Substitutions in a minibinder against an Achromobacter Imm8 family immunity protein

Target sequence: MKVLALKYLGFGNESLNSFAPDHPKNFCLWLDLSIGFLDEDDGDFFQVGICTPTWLAHQVSIRQVVVPRNLLIVEEFCFDVIKKKIEEIIMQSARDSGAESMAALSRYFSWEFDI

Starting binder sequence: MTALERSVEDLKRAARAFIAAEPKTLEEIEEGLAAVRDGRRDIRQLYADNPLLDDPELADLIARFYEKAEELIEKYAAKVGGLTGRRKIPEKMR

Structure prediction before any mutation:
Amino acid sequence: MKVLALKYLGFGNESLNSFAPDHPKNFCLWLDLSIGFLDEDDGDFFQVGICTPTWLAHQVSIRQVVVPRNLLIVEEFCFDVIKKKIEEIIMQSARDSGAESMAALSRYFSWEFDI
Amino acid sequence: MTALERSVEDLKRAARAFIAAEPKTLEEIEEGLAAVRDGRRDIRQLYADNPLLDDPELADLIARFYEKAEELIEKYAAKVGGLTGRRKIPEKMR
């Protein structure tokens, strides 16, 4: 079984290490990921939304219905907690082939080419 | 014009520019892909639903953009490993 690795986690071209939202308990932040096999330079791009229950409740109050695709819901912004969960998802999504790995990752993250 | 409407128009513009330019290098193709990724992310920050369901022109344009991008990647990509075997991560993203 091949090993998947998180090769980039950030916002656009910037690493997320120094970023924090103004309101850590009320936000939605969409992140860019690059994921590929550990021993290779290549990867594919994905996006995932990180949001809080307070933010979602407000969205529901405005829109009546929200379909929450590719969201990780956290009580409060914490970079280490978010990154650890993303890495756990990546690790359990590894399969024997690239195509199977892509399908598994797409259950959680929005793949660039999956319109 | 609302922020959402402006973000949608910016995304349409980026996709149209890419299709018209038909970039010939992987660097230019990646720049186009990055611009569209940024535009899609900007919309997602503002809109908790799927704008492609509500804007057929955007849906068509995005489908055409990715169809063209995949064509150009296959035409100009060096053979590489990875999940799809198509692309190296740009050095500035590492």

The target is an Imm8 family immunity protein from Achromobacter, possibly a single domain of it, and the binder has 94 residues. All structures and binding outcomes here come from computation, not measurement.

The site spans target strands bearing Trp30, Asp32, Phe45 and Gln47, a helix bearing Trp55 and Gln59, an acidic loop around Asp42, and the terminal stretch from Ser110 to Ile115. The starting binder lays its second helix across the strands, its third helix against the terminal stretch, and its tail along the acidic loop. Each candidate is made from, and compared with, the working design, meaning the best so far. Substituted residues always belong to the binder.

1. Glutamine goes in place of Arg87, a tail residue that packs on target Phe45 and Phe113, forms a salt bridge with Glu112 and shares a backbone hydrogen bond with Gly43. The candidate comes out behind in the prediction. Gln87 only grazes target Gly43, and binder Met93 and Arg94 lose contacts too. A shorter, neutral side chain probably cannot both cover the aromatic rings and pair with the acid.

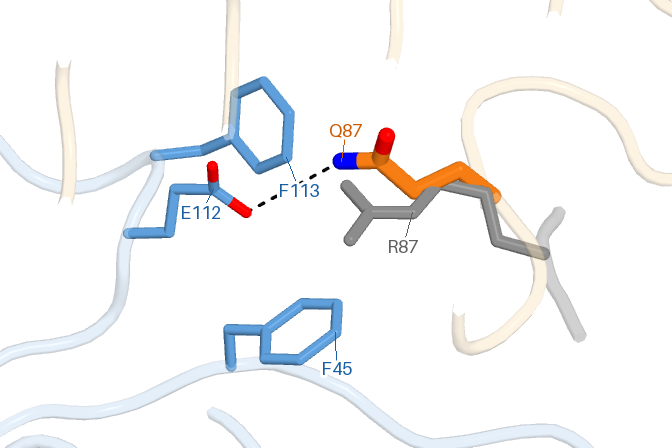
Glutamine in place of Arg87 near target Phe45, Glu112 and Phe113, with the old side chain gray, the new one orange and target residues blue. The close-ups each come from a single predicted structure, whose polar contacts are dashed; the text counts only contacts that most of the models share.

2. This candidate has leucine in place of Gln45, proline in place of Gly81 and serine in place of Gly82. Gln45, on the second helix, lies against target Leu29 and Trp30 and hydrogen-bonds to the Trp30 backbone; the loop glycines make no lasting contact. The prediction puts it far behind, with no reliable placement on the target. Leucine cannot make that hydrogen bond, and replacing the glycines may strain the loop, but these effects cannot be separated.

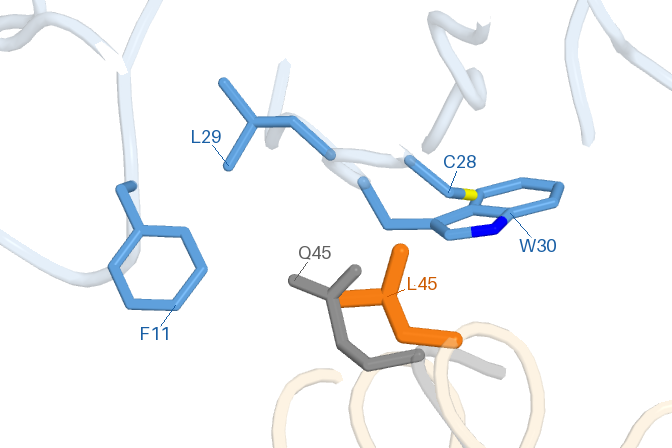
Leucine in place of Gln45, overlaid on the earlier pose, with target Phe11, Cys28, Leu29 and Trp30.

3. The substitutions are tyrosine in place of Leu33, histidine in place of Arg41 and isoleucine in place of Arg87. Leu33, on the second helix, rests on target Phe113. Further along, Arg41 packs on target Phe11 and Trp30 and pairs with Asp32, while Arg87 pairs with Glu112. The candidate comes out far behind in the prediction and finds no dependable pose. Lost charge pairing and crowding near target Phe113 are both plausible causes.

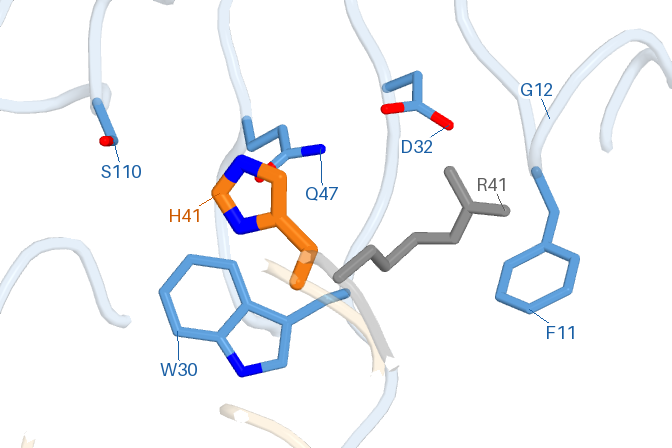
Histidine in place of Arg41, overlaid on the earlier pose, with target residues including Phe11, Trp30 and Asp32.

4. Leucine goes in place of Arg37, glutamine in place of Arg41 and glutamine in place of Ile89. Arg37, on the second helix, packs on target Phe45, pairs with Glu112 and hydrogen-bonds through its backbone to Gln47. Arg41 pairs with target Asp32, and Ile89 in the tail touches target Lys7, Asp42 and Gly43. Together they leave the candidate far behind in the prediction, its position uncertain. Stripping positive charge from the helix likely suits this acidic surface poorly, though no substitution is isolated.

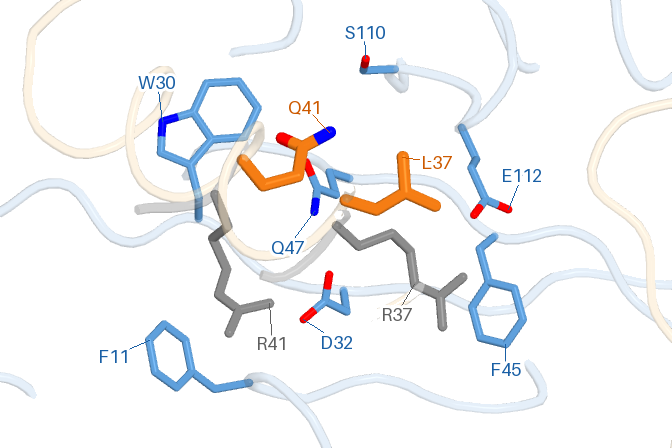
Glutamine in place of Arg41 and leucine in place of Arg37, overlaid on the earlier pose, with target residues including Trp30, Asp32, Phe45 and Glu112.

5. Glutamate goes in place of Met93, which lies near the tail's end against target Tyr8, Asn13 and Phe45. The candidate comes out about level in the prediction. Glu93 holds no steady contact, and the binder also loses the Arg87 backbone bond to target Gly43 and the Arg94 salt bridge to target Asp41. These contacts appear to contribute little, perhaps because the tail is mobile.

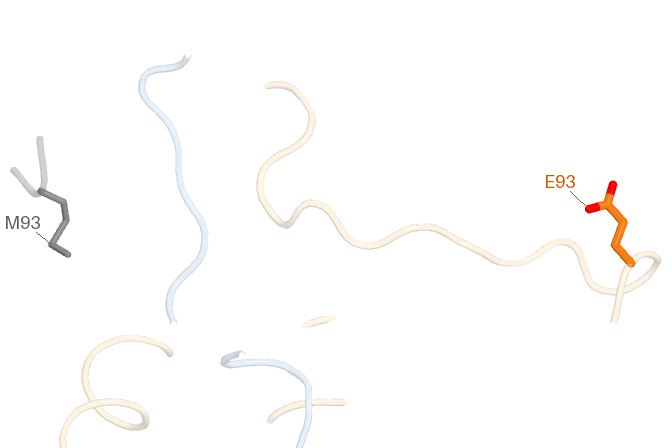
Glutamate in place of Met93, with the old binder overlaid on the new pose and no target residue near enough to draw.

6. Arginine goes in place of Lys92, a tail residue that just brushes target Asn13. The prediction is essentially unchanged. Arg92 finds no regular partner, as might be expected when one positive side chain replaces another at an exposed edge.

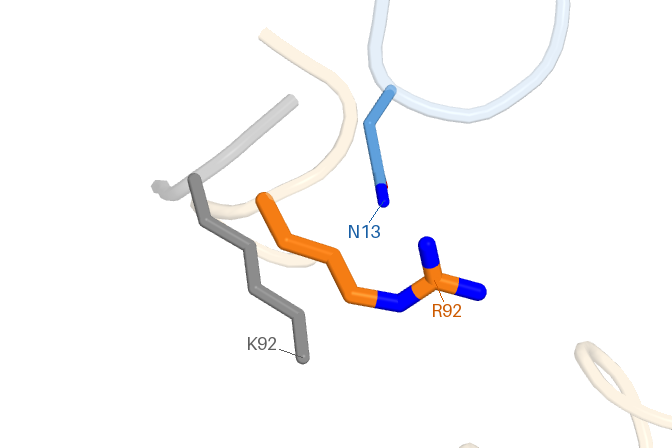
Arginine in place of Lys92, with target Asn13.

7. The second helix takes valine in place of Glu30, tyrosine in place of Arg41 and glutamate in place of Ala48. Glu30 grazes target Phe45, Arg41 lies on Trp30 and pairs with Asp32, and Ala48 fits against Trp55, Gln59 and Val66. This candidate falls far behind in the prediction, and no trustworthy pose emerges. Tyrosine gives up the salt bridge, and glutamate may be too large and charged for alanine's niche. Every replacement of Arg41 has fared badly, but always alongside other changes.

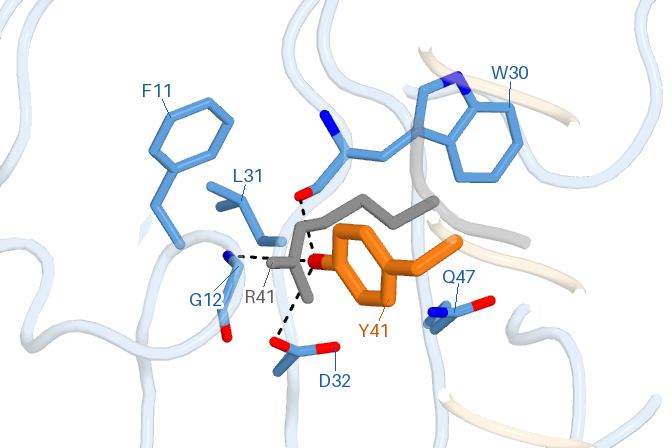
Tyrosine in place of Arg41, with target residues including Phe11, Trp30, Asp32 and Gln47.

8. Here the binder has glutamine in place of Tyr47, tryptophan in place of Tyr66 and glutamate in place of Lys92. Tyr47, on the second helix, leans on target Arg63; Tyr66, on the third, covers target Glu112, Phe113 and Ile115; Lys92 grazes target Asn13. The candidate comes out behind in the prediction. Trp66 keeps only Phe113, the other new residues make no steady contact, and binder Ala48 leaves target Gln59 and Val66. Binder Arg40 and Gln45 gain hydrogen bonds, and Arg86 gains a salt bridge to target Asp42, but these apparently do not offset the lost packing.

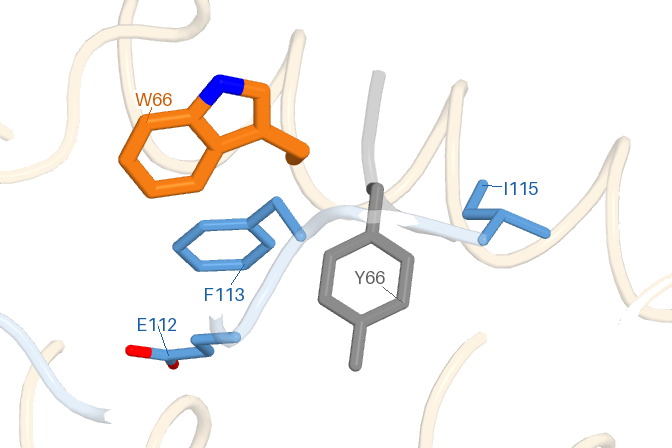
Tryptophan in place of Tyr66, with target Glu112, Phe113 and Ile115.

9. Isoleucine goes in place of Leu33, which packs on target Phe113 from the second helix. In the prediction, the candidate comes out far behind. Ile33 only skims target Glu112 and Phe113. The two side chains are equally large and similarly hydrophobic, so shape is the likely issue: isoleucine branches next to the backbone and may fit both the helix and the ring less well.

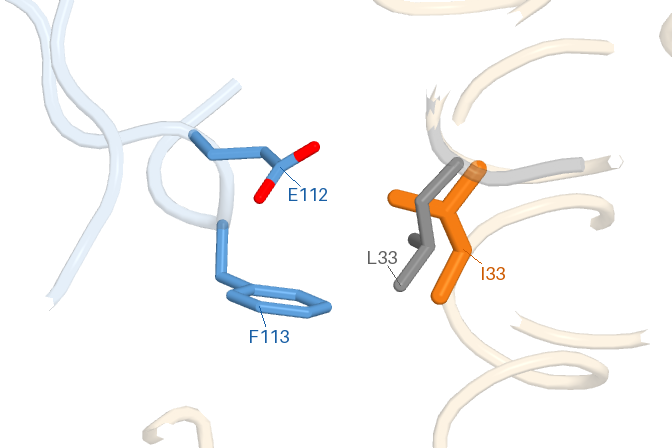
Isoleucine in place of Leu33, with target Glu112 and Phe113.

10. Proline goes in place of Leu83, a loop residue resting on target Phe37, Asp44 and Met102. The prediction has the candidate roughly even with the working design. Pro83 makes no lasting contact, and binder Ile89 leaves target Lys7. This peripheral packing seems dispensable.

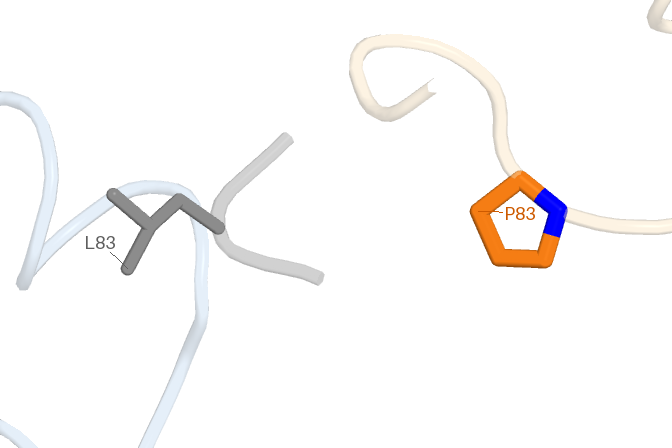
Proline in place of Leu83, with the old binder overlaid on the new pose and no target residue near enough to draw.

11. Phenylalanine goes in place of Ile89, the tail residue against target Lys7, Asp42 and Gly43. The candidate comes out neither ahead nor behind in the prediction. Phe89 packs on target Gly43 and Phe45, while binder Met93 leaves Phe45 and Arg94 loses its salt bridge. The tail seems to trade one set of contacts for another of similar worth.

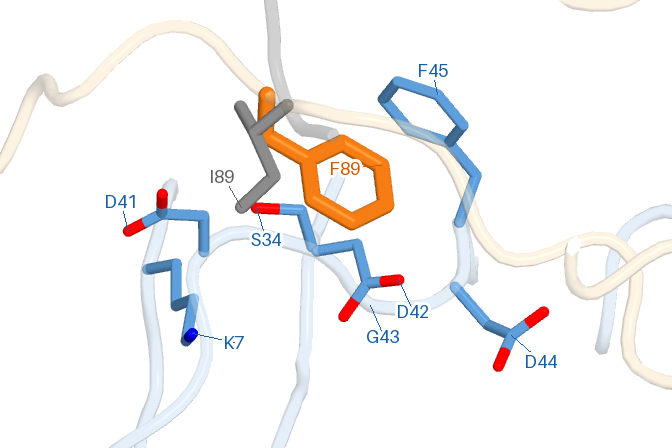
Phenylalanine in place of Ile89, with target residues including Lys7, Asp42, Gly43 and Phe45.

12. This candidate carries threonine in place of Asp38, valine in place of Glu70 and threonine in place of Leu83. Asp38, on the second helix, sits near the like charge of target Asp32; Glu70, on the third, packs on target Phe113; Leu83 touches target Phe37, Asp44 and Met102. The predicted standing is about the same. Val70 still packs on Phe113, neither threonine holds a contact, and binder Arg94 loses its salt bridge. Relieving the repulsion brings no evident gain, though small effects could cancel.

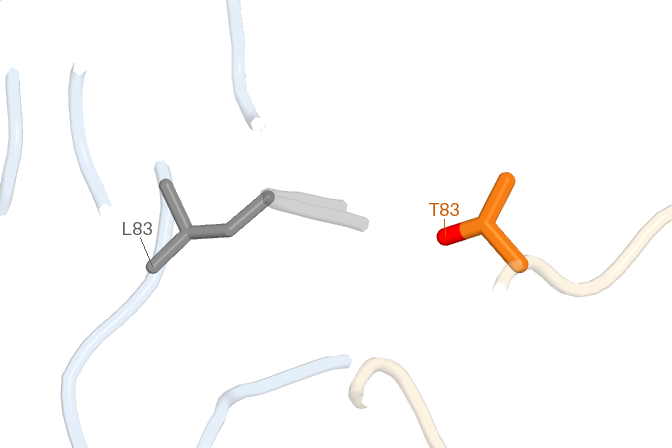
Threonine in place of Leu83, with the old binder overlaid on the new pose and no target residue near enough to draw.

13. Alanine goes in place of Leu33, glutamate in place of Gln45 and lysine in place of Tyr66. Leu33 and Tyr66 both pack on target Phe113, and Gln45 hydrogen-bonds to the backbone of target Trp30. The candidate comes out far behind in the prediction, without a credible pose. Hydrophobic cover for Phe113 shrinks, and glutamate lacks glutamine's hydrogen-bond donor while adding negative charge; any of these could be responsible.

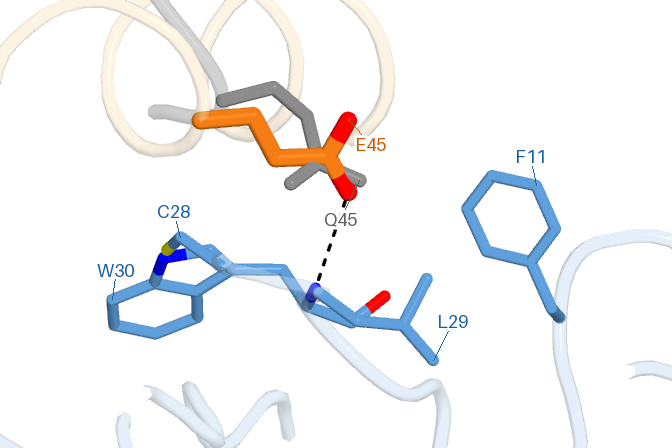
Glutamate in place of Gln45, with target Phe11, Cys28, Leu29 and Trp30.

14. The substitutions are tyrosine in place of Arg44, proline in place of Ala48 and lysine in place of Ile89. Arg44, on the second helix, lies on target Trp30 and hydrogen-bonds to Gln47 and Ser110. Ala48 meets target Trp55, Gln59 and Val66, and Ile89 lines the acidic loop. The prediction places this candidate far behind. Tyr44 packs on Trp30 and makes a backbone hydrogen bond to it, but the bonds to Gln47 and Ser110 are gone. Pro48 keeps alanine's neighbors, Lys89 contacts target Asp41 and Asp42, and binder Gln45, Arg87 and Arg94 lose contacts. The missing Arg44 bonds and a helix strained by proline are both possible reasons.

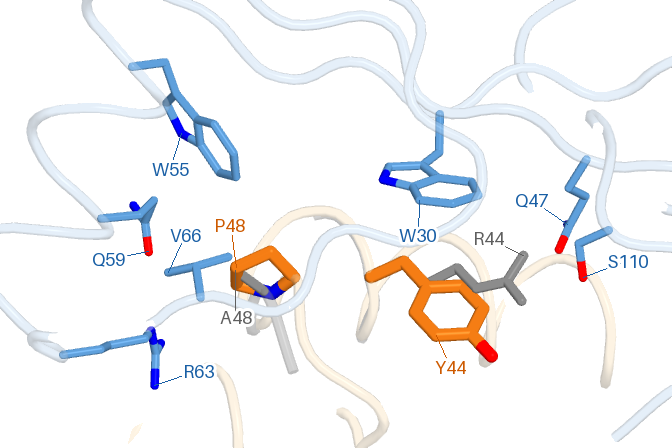
Proline in place of Ala48 and tyrosine in place of Arg44, with target residues including Trp30, Gln47, Trp55, Gln59 and Ser110.

15. Proline goes in place of Arg44, which packs on target Trp30 and hydrogen-bonds to Gln47 and Ser110. The candidate ends up far behind in the prediction and cannot be placed with confidence. Like tyrosine, proline fails to supply arginine's links to Gln47 and Ser110, which suggests that they matter, although proline may also bend the helix.

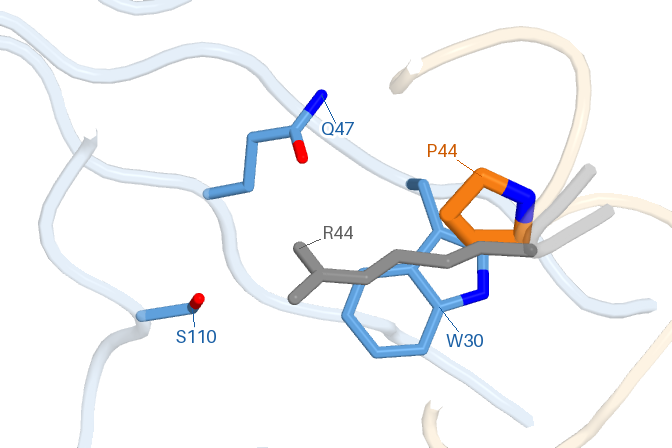
Proline in place of Arg44, with target Trp30, Gln47 and Ser110.

16. Proline goes in place of Arg40, which reaches from the second helix to hydrogen-bond with the backbone of target Glu112. The candidate comes out far ahead in the prediction and becomes the working design. The pose shifts, with Pro40 only brushing target Gln47 and Ile115. Binder Arg41 leaves target Phe11 to pack on Gln47 and bond to it through its own backbone, and binder Gln45 gains a hydrogen bond to the target Cys28 backbone. Binder Asp38 no longer sits near target Asp32, while Arg37 loses its salt bridge to target Glu112. Proline may reseat the helix favorably, but these mixed changes do not clearly explain so large a gain.

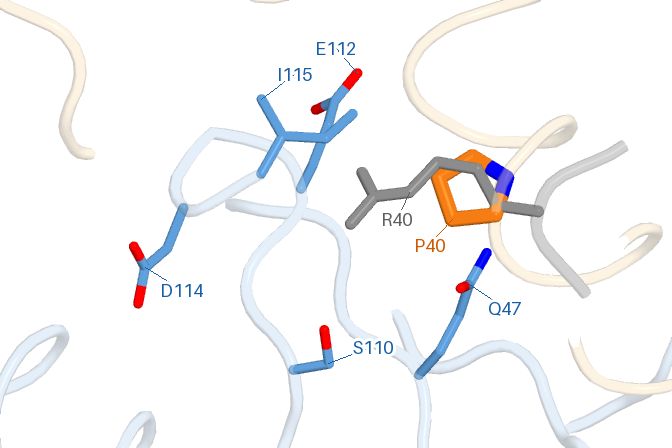
Proline in place of Arg40, with target Gln47, Ser110, Glu112, Asp114 and Ile115.

17. The new working design receives arginine in place of Pro40, alanine in place of Glu70 and glutamate in place of Met93. In this pose Pro40 grazes target Gln47 and Ile115, Glu70 grazes Ile115, and Met93 packs on Tyr8 and Phe45. The candidate comes out ahead in the prediction, and all three substitutions are carried forward. Arg40 now hydrogen-bonds to target Ser110 and the backbone of Trp111 and Asp114, and packs on Ile115. Ala70 still grazes Ile115, and Glu93 has no steady partner. Binder Arg37 regains its salt bridge, while Arg41 leaves target Gln47 and Leu83 leaves target Trp111. A smaller, uncharged residue at 70 may let the target's acidic terminus settle around Arg40, but no substitution is tested alone on this background.

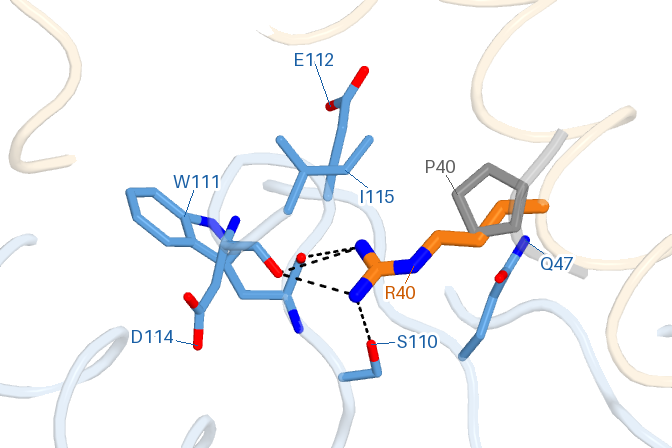
Arginine in place of Pro40, with target Gln47, Ser110, Trp111, Glu112, Asp114 and Ile115.

Candidate 17 is the best overall, far ahead of the start in the prediction and with a confidently modelled interface. Since arginine returns at 40, it differs from the start only by Ala70 and Glu93. Glu93 alone made no difference in candidate 5, which points toward Ala70 or the combination.

Final binder sequence: MTALERSVEDLKRAARAFIAAEPKTLEEIEEGLAAVRDGRRDIRQLYADNPLLDDPELADLIARFYEKAAELIEKYAAKVGGLTGRRKIPEKER

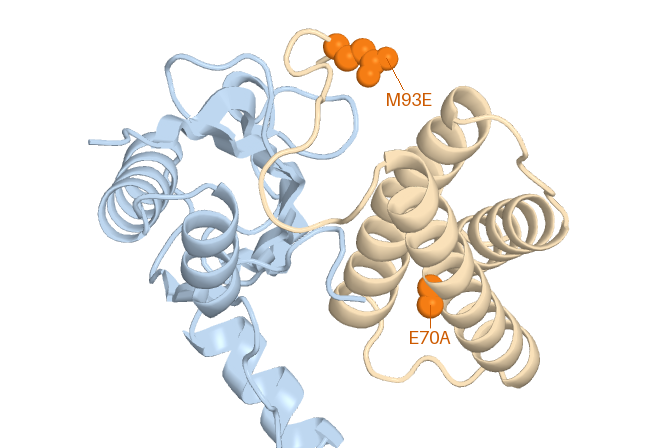
The final complex, with the target pale blue, the binder pale orange and side chains that differ from the start as orange spheres.

The predictions favor a binder whose second helix offers long, positive, hydrogen-bonding side chains to this acidic and aromatic surface. Binder Arg44 lies on target Trp30 and bonds to Gln47 and Ser110, and binder Arg87 supports the helix from the tail by reaching target Phe45, Phe113 and Glu112. Single substitutions support keeping both. Arg37 paired with target Glu112, Arg41 paired with target Asp32, and Gln45 bonded to the target strand's backbone also look important, though they were changed only in groups. Position 40 accepts proline, but the best design uses arginine to engage the target's terminal stretch.

Around target Phe113 and Ile115, the predictions favor shaped hydrophobic packing: leucine at binder position 33 and, less certainly, tyrosine at 66 and alanine at 70. Alanine at 48 appears to suit the niche by target Trp55. Binder positions 83, 89, 92 and 93 tolerate change in the starting pose but offer no gain alone. The changes to avoid are isoleucine at 33, proline at 44, glutamine at 87, and combinations that strip away the arginines facing target Asp32 and Glu112.